An isoleucine sits near the end of a short helix in 7,8-dihydroneopterin aldolase from Bacteroidota, sharing a patch of surface with two tyrosines, several charged side chains and a loop rich in proline and glycine. That patch was the site for a 67-residue helical minibinder.

The target sequence: MGIIKLKNIRTYSYHGCLIEEGKIGSDYSVDLEVKTDLRKSALSDQLEDTVDYVLLNRIVEEEMAIRSQLLEHVAHRIIKRIFDEVASISRITLAVSKLNPPIGGDVEAVTIEMEEYRN

The starting binder: MTQELLVKLVRQLLNLAKLGGKKPKGPSRSNRKEILKDFEEKEKRMKLSKKNRREVRSMLKETRKIL

Folding the sequences together gives this model.
Amino acid sequence: MGIIKLKNIRTYSYHGCLIEEGKIGSDYSVDLEVKTDLRKSALSDQLEDTVDYVLLNRIVEEEMAIRSQLLEHVAHRIIKRIFDEVASISRITLAVSKLNPPIGGDVEAVTIEMEEYRN
Amino acid sequence: MTQELLVKLVRQLLNLAKLGGKKPKGPSRSNRKEILKDFEEKEKRMKLSKKNRREVRSMLKETRKIL
């Protein structure tokens, strides 16, 4: 077994409950970790034997481009889509961070982190 | 909407305006101008402290010069 990580996927997205959040948008950072068996691709050195992390990045970017009110909602959509499209992934850990969020105080980020196993 | 949220949202718009073409992100120039107009109307109608009204007005004026 092994882990593939995509760190600090940066998007500009329009998530949030405030009307103004949907108009102005915010900077986001997404950290994705997937658990998969890397032994076959490690032996074969063949692209078809590993997880396509270009696809993983595209899934994150496409789902982040679709506005949600809650960060856990877009996180759920990303996790579900990865499980549906990449059969070899057994576990996903995903953190969605809204940077410099429009909340009281001087807050660097709000992060929602979810971990799901394939069932 | 609270005064603190308005101040933060207006600052976000100003920061986007300052980035201009260096890093194309966020709403279009046309949409940024519409958002600016909406915030100018909110500043007029909302009950704001003297400090917050002054700060919001300053940021809106600077944003208008850039856009």
């Amino acid at each position: 077994m092994g882990i593939i990580k995509l760190k600090n996927i940066r998007t500009y997205s329009y998530h949030g409950c405030l009307i103004e959040e949907g108009k102005i948008g915010s900077d986001y950072s997404v950290d994705l970790e997937v658990k998969t068996d890397l032994r076959k691709s490690a032996l074969s050195d063949q692209l078809e034997d590993t997880v396509d992390y270009v696809l993983l990045n595209r899934i994150v970017e496409e789902e982040m481009a679709i506005r949600s009110q809650l960060l856990e909602h877009v996180a759920h959509r990303i996790i579900k889509r990865i499980f549906d499209e990449v059969a070899s992934i057994s576990r996903i850990t995903l953190a969605v961070s809204k940077l410099n969020p429009p909340i009281g105080g001087d807050v660097e980020a709000v992060t929602i982190e979810m971990e799901e196993y394939r069932n | 909407m609270t005064q603190e949220l308005l101040v933060k949202l207006v600052r976000q718009l100003l920061n986007l305006a300052k980035l201009g073409g260096k890093k194309p992100k966020g709403p279009s120039r046309s949409n940024r101008k519409e958002i600016l107009k909406d915030f100018e109307e909110k500043e007029k109608r909302m009950k704001l402290s003297k400090k917050n009204r002054r700060e919001v007005r300053s940021m809106l004026k600077e944003t208008r010069k850039i856009l």

The isoleucine is the target's I24, the tyrosines are Y12 and Y14, and the loop includes P101 to G105. The binder faced them with its first two helices and the loop between. Each trial altered the template, meaning the best design so far. All structures and binding effects described here were computed, and none was measured.

The first trial, P27A, ranked far worse than the start. In the binder's loop, the proline had rested against target I24, and with alanine the binder could not be placed reliably. Proline both offers a nonpolar ring and restricts the backbone, so the swap may have cost the loop its shape as well as a contact.

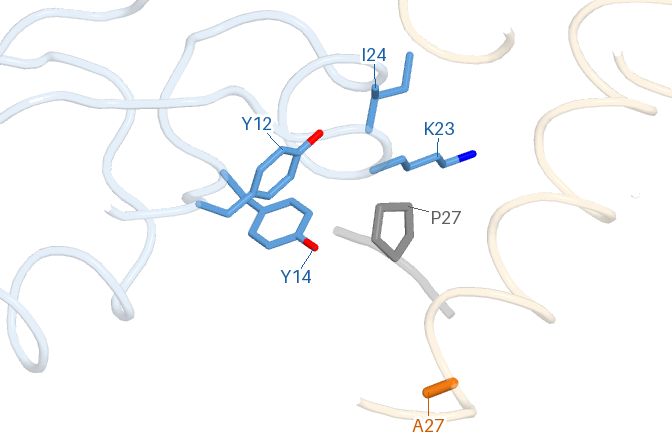
P27A overlaid on the template's pose, with the old side chain in gray, the new one in orange and target Y12, Y14, K23 and I24 in blue. Throughout, dashed lines are the polar contacts of just the one model drawn; some don't hold up in repeat predictions, and the text doesn't count them.

Predicted affinity was also much lower with F39N. The phenylalanine, on helix 2, had leaned on target E20, while the variant had no dependable bound position. A small polar amide probably could not fill the space left by the ring.

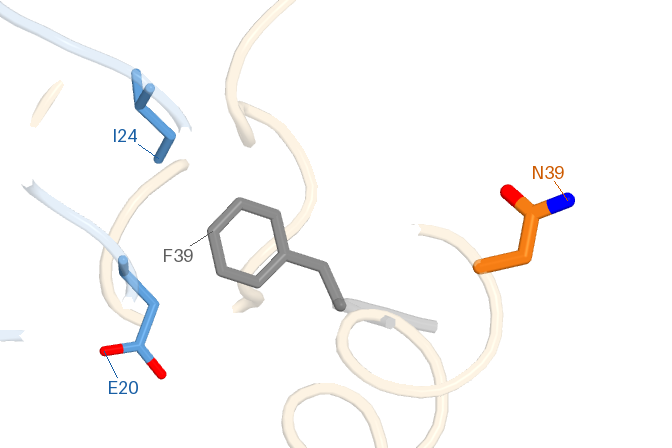
F39N superimposed on the template's pose, beside target E20 and I24.

L16R, on helix 1, was computed to be unfavorable. Leucine had lain against the ring of target Y12, and arginine left the docking uncertain. A long, charged side chain may be a poorer cover for this surface than a compact hydrocarbon.

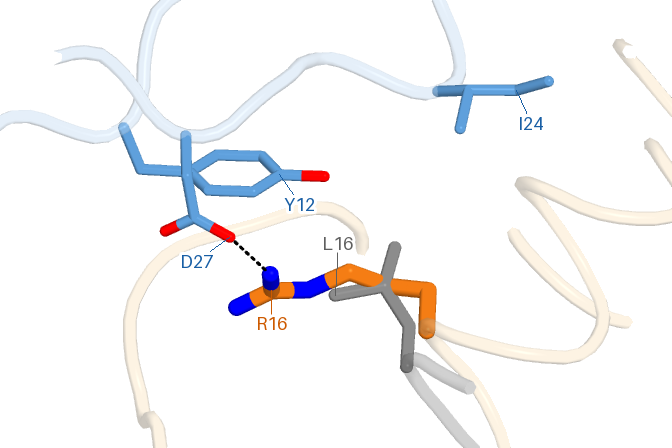
L16R with target Y12, I24 and D27.

M59L left the ranking essentially unchanged and was not kept. Neither methionine nor leucine made lasting contact with the target from this position on helix 3, which fits a neutral exchange of similar nonpolar residues.

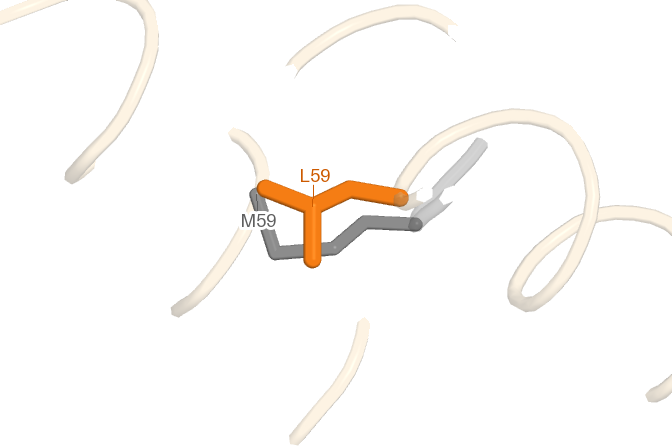
M59L, with no target residue near enough to be drawn.

K8A also ranked about level with the template, so lysine stayed. From helix 1, it had lain along target P102 and I103 and hydrogen-bonded to the backbone of I103 and G105. Alanine retained only the P102 contact, and binder L5 lost touch with I103. Those interactions apparently added little on balance, perhaps because an exposed lysine is nearly as well satisfied by water.

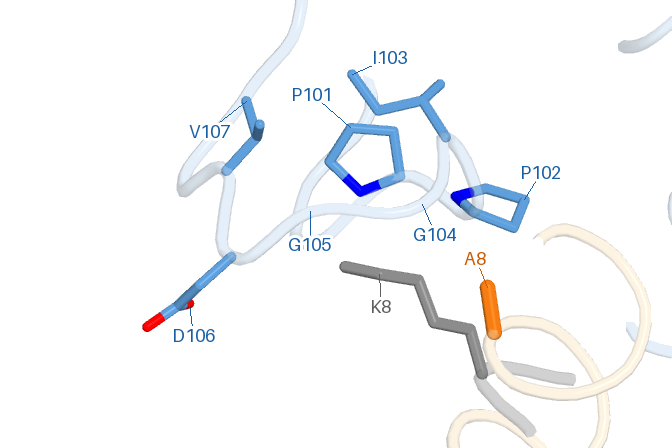
K8A next to target residues P101 through V107.

The swap G26D ranked far worse. This glycine in the binder's loop had used its backbone to hydrogen-bond with target Y14, and no trustworthy complex emerged with aspartate. One plausible cause is the cost of tucking a negative charge against the target's tyrosines.

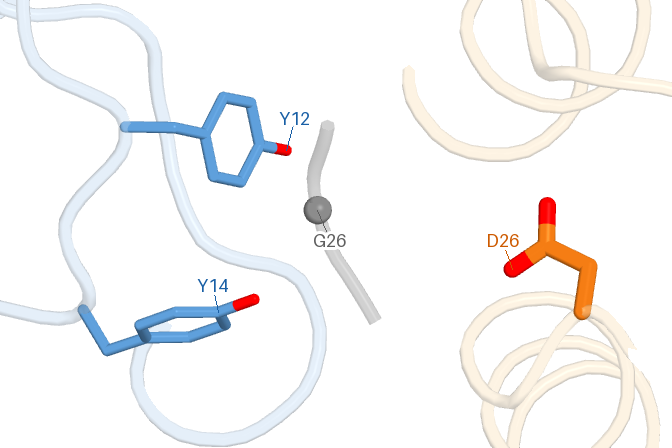
G26D laid over the template's pose, near target Y12 and Y14.

With L9N, predicted affinity hardly moved, and the template stood. The helix 1 leucine had touched target E20 and P102, whereas asparagine touched E20 and I24. Elsewhere, binder E4 reached target G104 and the backbone of G105, and binder Q12 hydrogen-bonded to target Y12. These gains may have been offset by binder K8 leaving P102 and binder D38 losing its salt bridge to target K23.

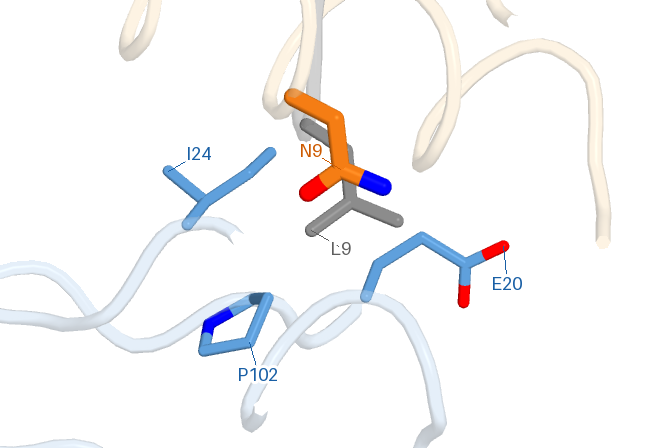
L9N among target E20, I24 and P102.

L9Y ranked better and became the template. Tyrosine kept leucine's contacts with target E20 and P102 and added I24, suggesting that a ring spanned the space between the target's helix and loop more fully. Hydrogen bonds again formed from binder E4 to the G105 backbone and from binder Q12 to Y12. The gain came even though binder L5 slipped off I103 and binder D38 and K42 lost their salt bridges to target K23 and E20.

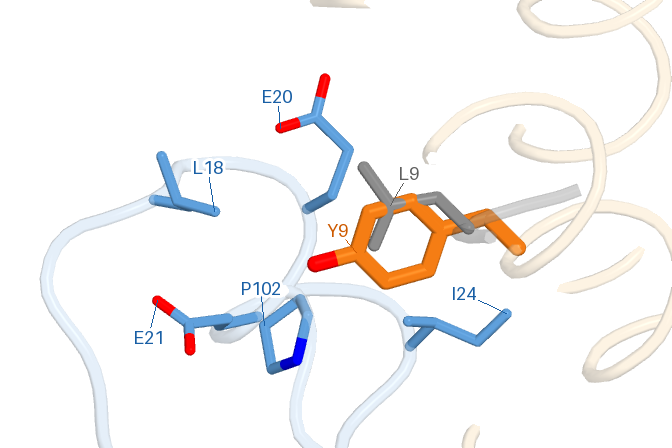
L9Y with target L18, E20, E21, I24 and P102.

On that template, G26T was computed to be favorable, and it was carried forward. Glycine's backbone hydrogen bond to target Y14 gave way to threonine resting on Y12. The contacts around it shifted: binder K25 let go of target Y12 and D27, and the binder's own K23 took over the D27 salt bridge. Binder L5 regained I103, and binder L16 reached I24. The position could evidently take a side chain, and threonine may have suited it by being small and uncharged.

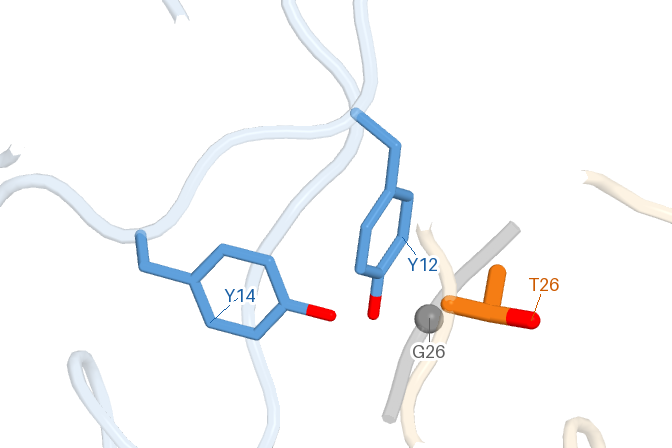
G26T beside target Y12 and Y14.

Predicted affinity was higher with N15R+K42Y, and both swaps joined the template. Position 15, on helix 1, had no persistent target contact before or after. On helix 2, the new tyrosine hydrogen-bonded to target E20, the lysine's earlier salt-bridge partner. Binder P27 also gained contact with Y12, and binder F39 with I24. Because the swaps arrived together, neither can be credited alone.

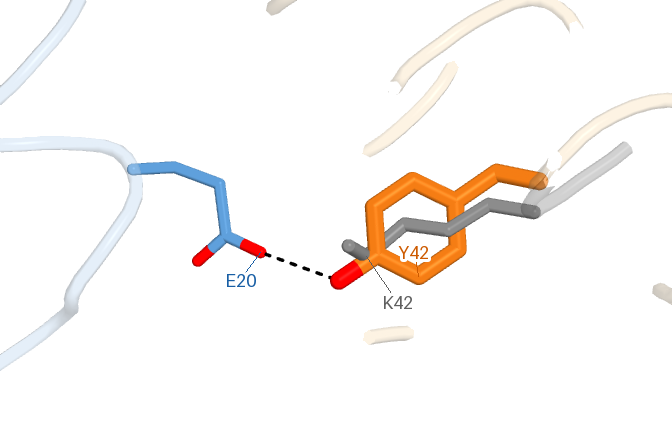
The K42Y swap with target E20.

L16P ranked far worse. The leucine by then covered both Y12 and I24 of the target, and the proline variant found no convincing way to dock. Proline lacks the backbone NH that a helix uses for hydrogen bonding, so it probably disturbed helix 1 besides removing leucine's reach.

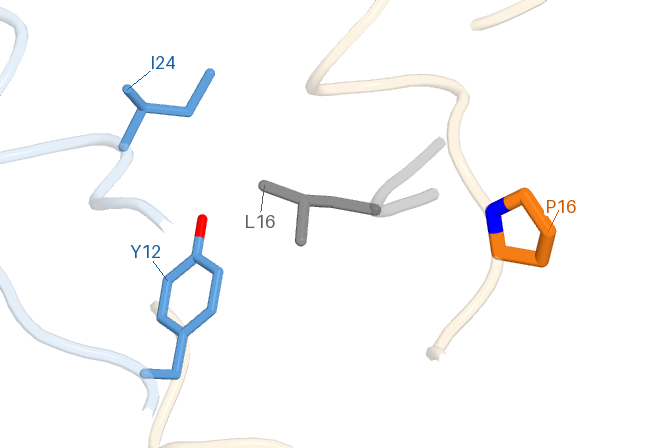
L16P overlaid on the template's pose, with target Y12 and I24.

K8R lowered predicted affinity. Lysine had hydrogen-bonded to the target backbone at I103 and G105. Arginine kept the G105 bond and touched P102, but lost the I103 bond, while binder L5 also parted from I103. Since alanine had been tolerated on an earlier template, an awkward fit of arginine's broad tip seems a likelier cause than the missing bond alone.

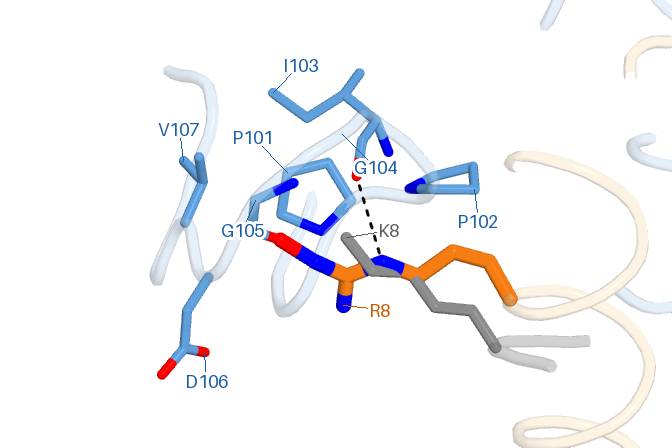
K8R alongside target residues P101 through V107.

The pair Q12F+I35Q was computed to be strongly unfavorable. Binder Q12 had hydrogen-bonded to target Y12 and touched I24, while I35, on helix 2, had nestled against target K23 and I24. The variant's placement was unreliable. One swap removed a hydrogen-bonding group and the other made a nonpolar contact polar, so either or both could have been responsible.

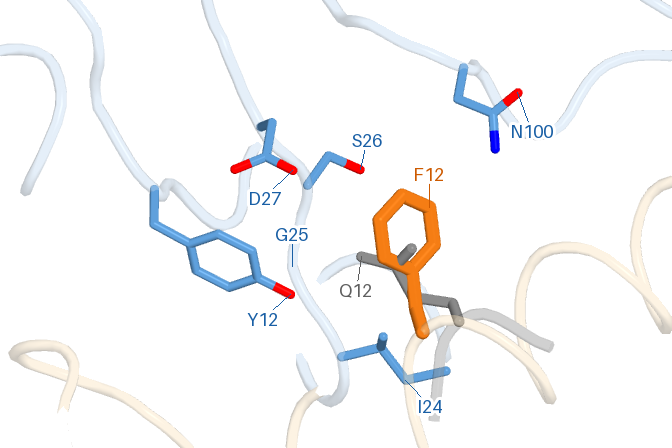
The Q12F swap with target Y12, I24, G25, S26, D27 and N100.

P27F ranked far below the template. Proline had been cradled by target Y12, Y14 and I24, and phenylalanine yielded no well-defined complex. With both a smaller and a larger nonpolar residue faring badly, proline's particular shape and backbone restraint seemed to matter more than hydrophobicity.

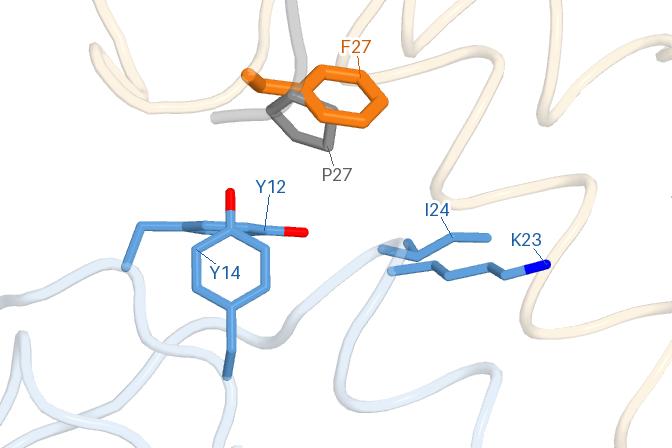
P27F with target Y12, Y14, K23 and I24.

For T26I, predicted affinity was much lower. Both residues lay against target Y12, so the contacts did not explain the drop. Isoleucine branches like threonine but is larger and has no hydroxyl, and either difference might have mattered in this loop.

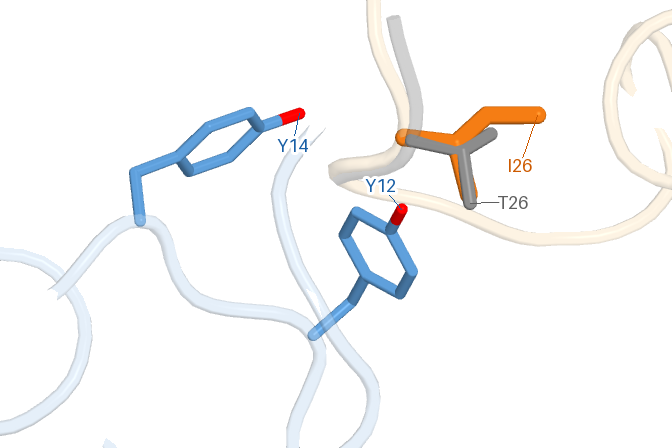
T26I near target Y12 and Y14.

Y9F ranked better and was adopted. Without its hydroxyl, the ring still met target E20, I24 and P102, and also reached L18 and E21. It may have settled more snugly with no polar tip to accommodate.

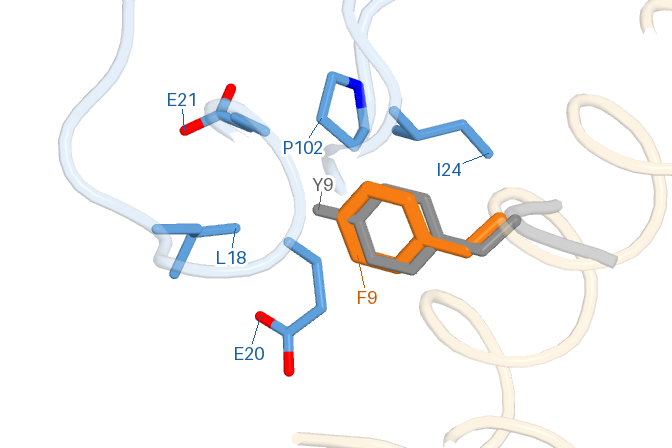
Y9F among target L18, E20, E21, I24 and P102.

The best design overall carried L9F+N15R+G26T+K42Y relative to the start. It ranked far better than the starting binder, and its interface was predicted with confidence.

The final binder: MTQELLVKFVRQLLRLAKLGGKKPKTPSRSNRKEILKDFEEYEKRMKLSKKNRREVRSMLKETRKIL

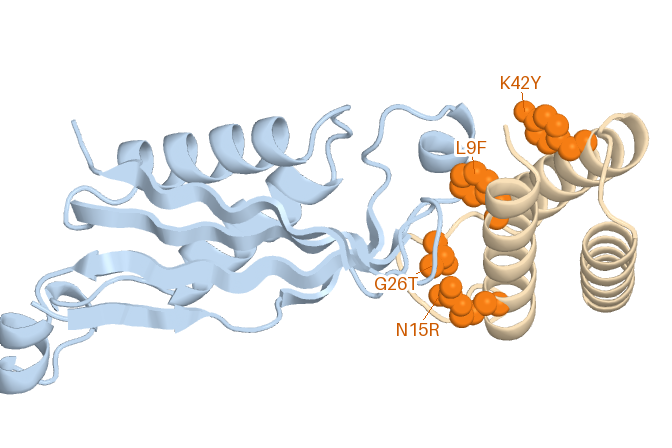
The whole final complex, with the target in pale blue, the binder in pale orange and the side chains that differ from the start as orange spheres.

The predictions favored a binder that surrounded target I24 and covered Y12 with mostly nonpolar side chains. On helix 1, that meant an aromatic ring at position 9, preferably phenylalanine, bridging the target's helix and P102, and leucine at 16. In the binder's loop, it meant threonine at 26 and proline at 27 against the target's tyrosines, and on helix 2, phenylalanine at 39. Binder Q12 and I35 also looked worth keeping, though they were only tested together.

Polar contacts lined this core. In the final model, binder Y42 hydrogen-bonded to target E20, binder R15 and K23 paired with target D27, and binder E4 and K8 held the backbone of the target's loop. Their individual value was less clear, and position 8 tolerated alanine. The predictions argued against arginine at 8 or 16, proline at 16, aspartate or isoleucine at 26, alanine or phenylalanine at 27, and asparagine at 39.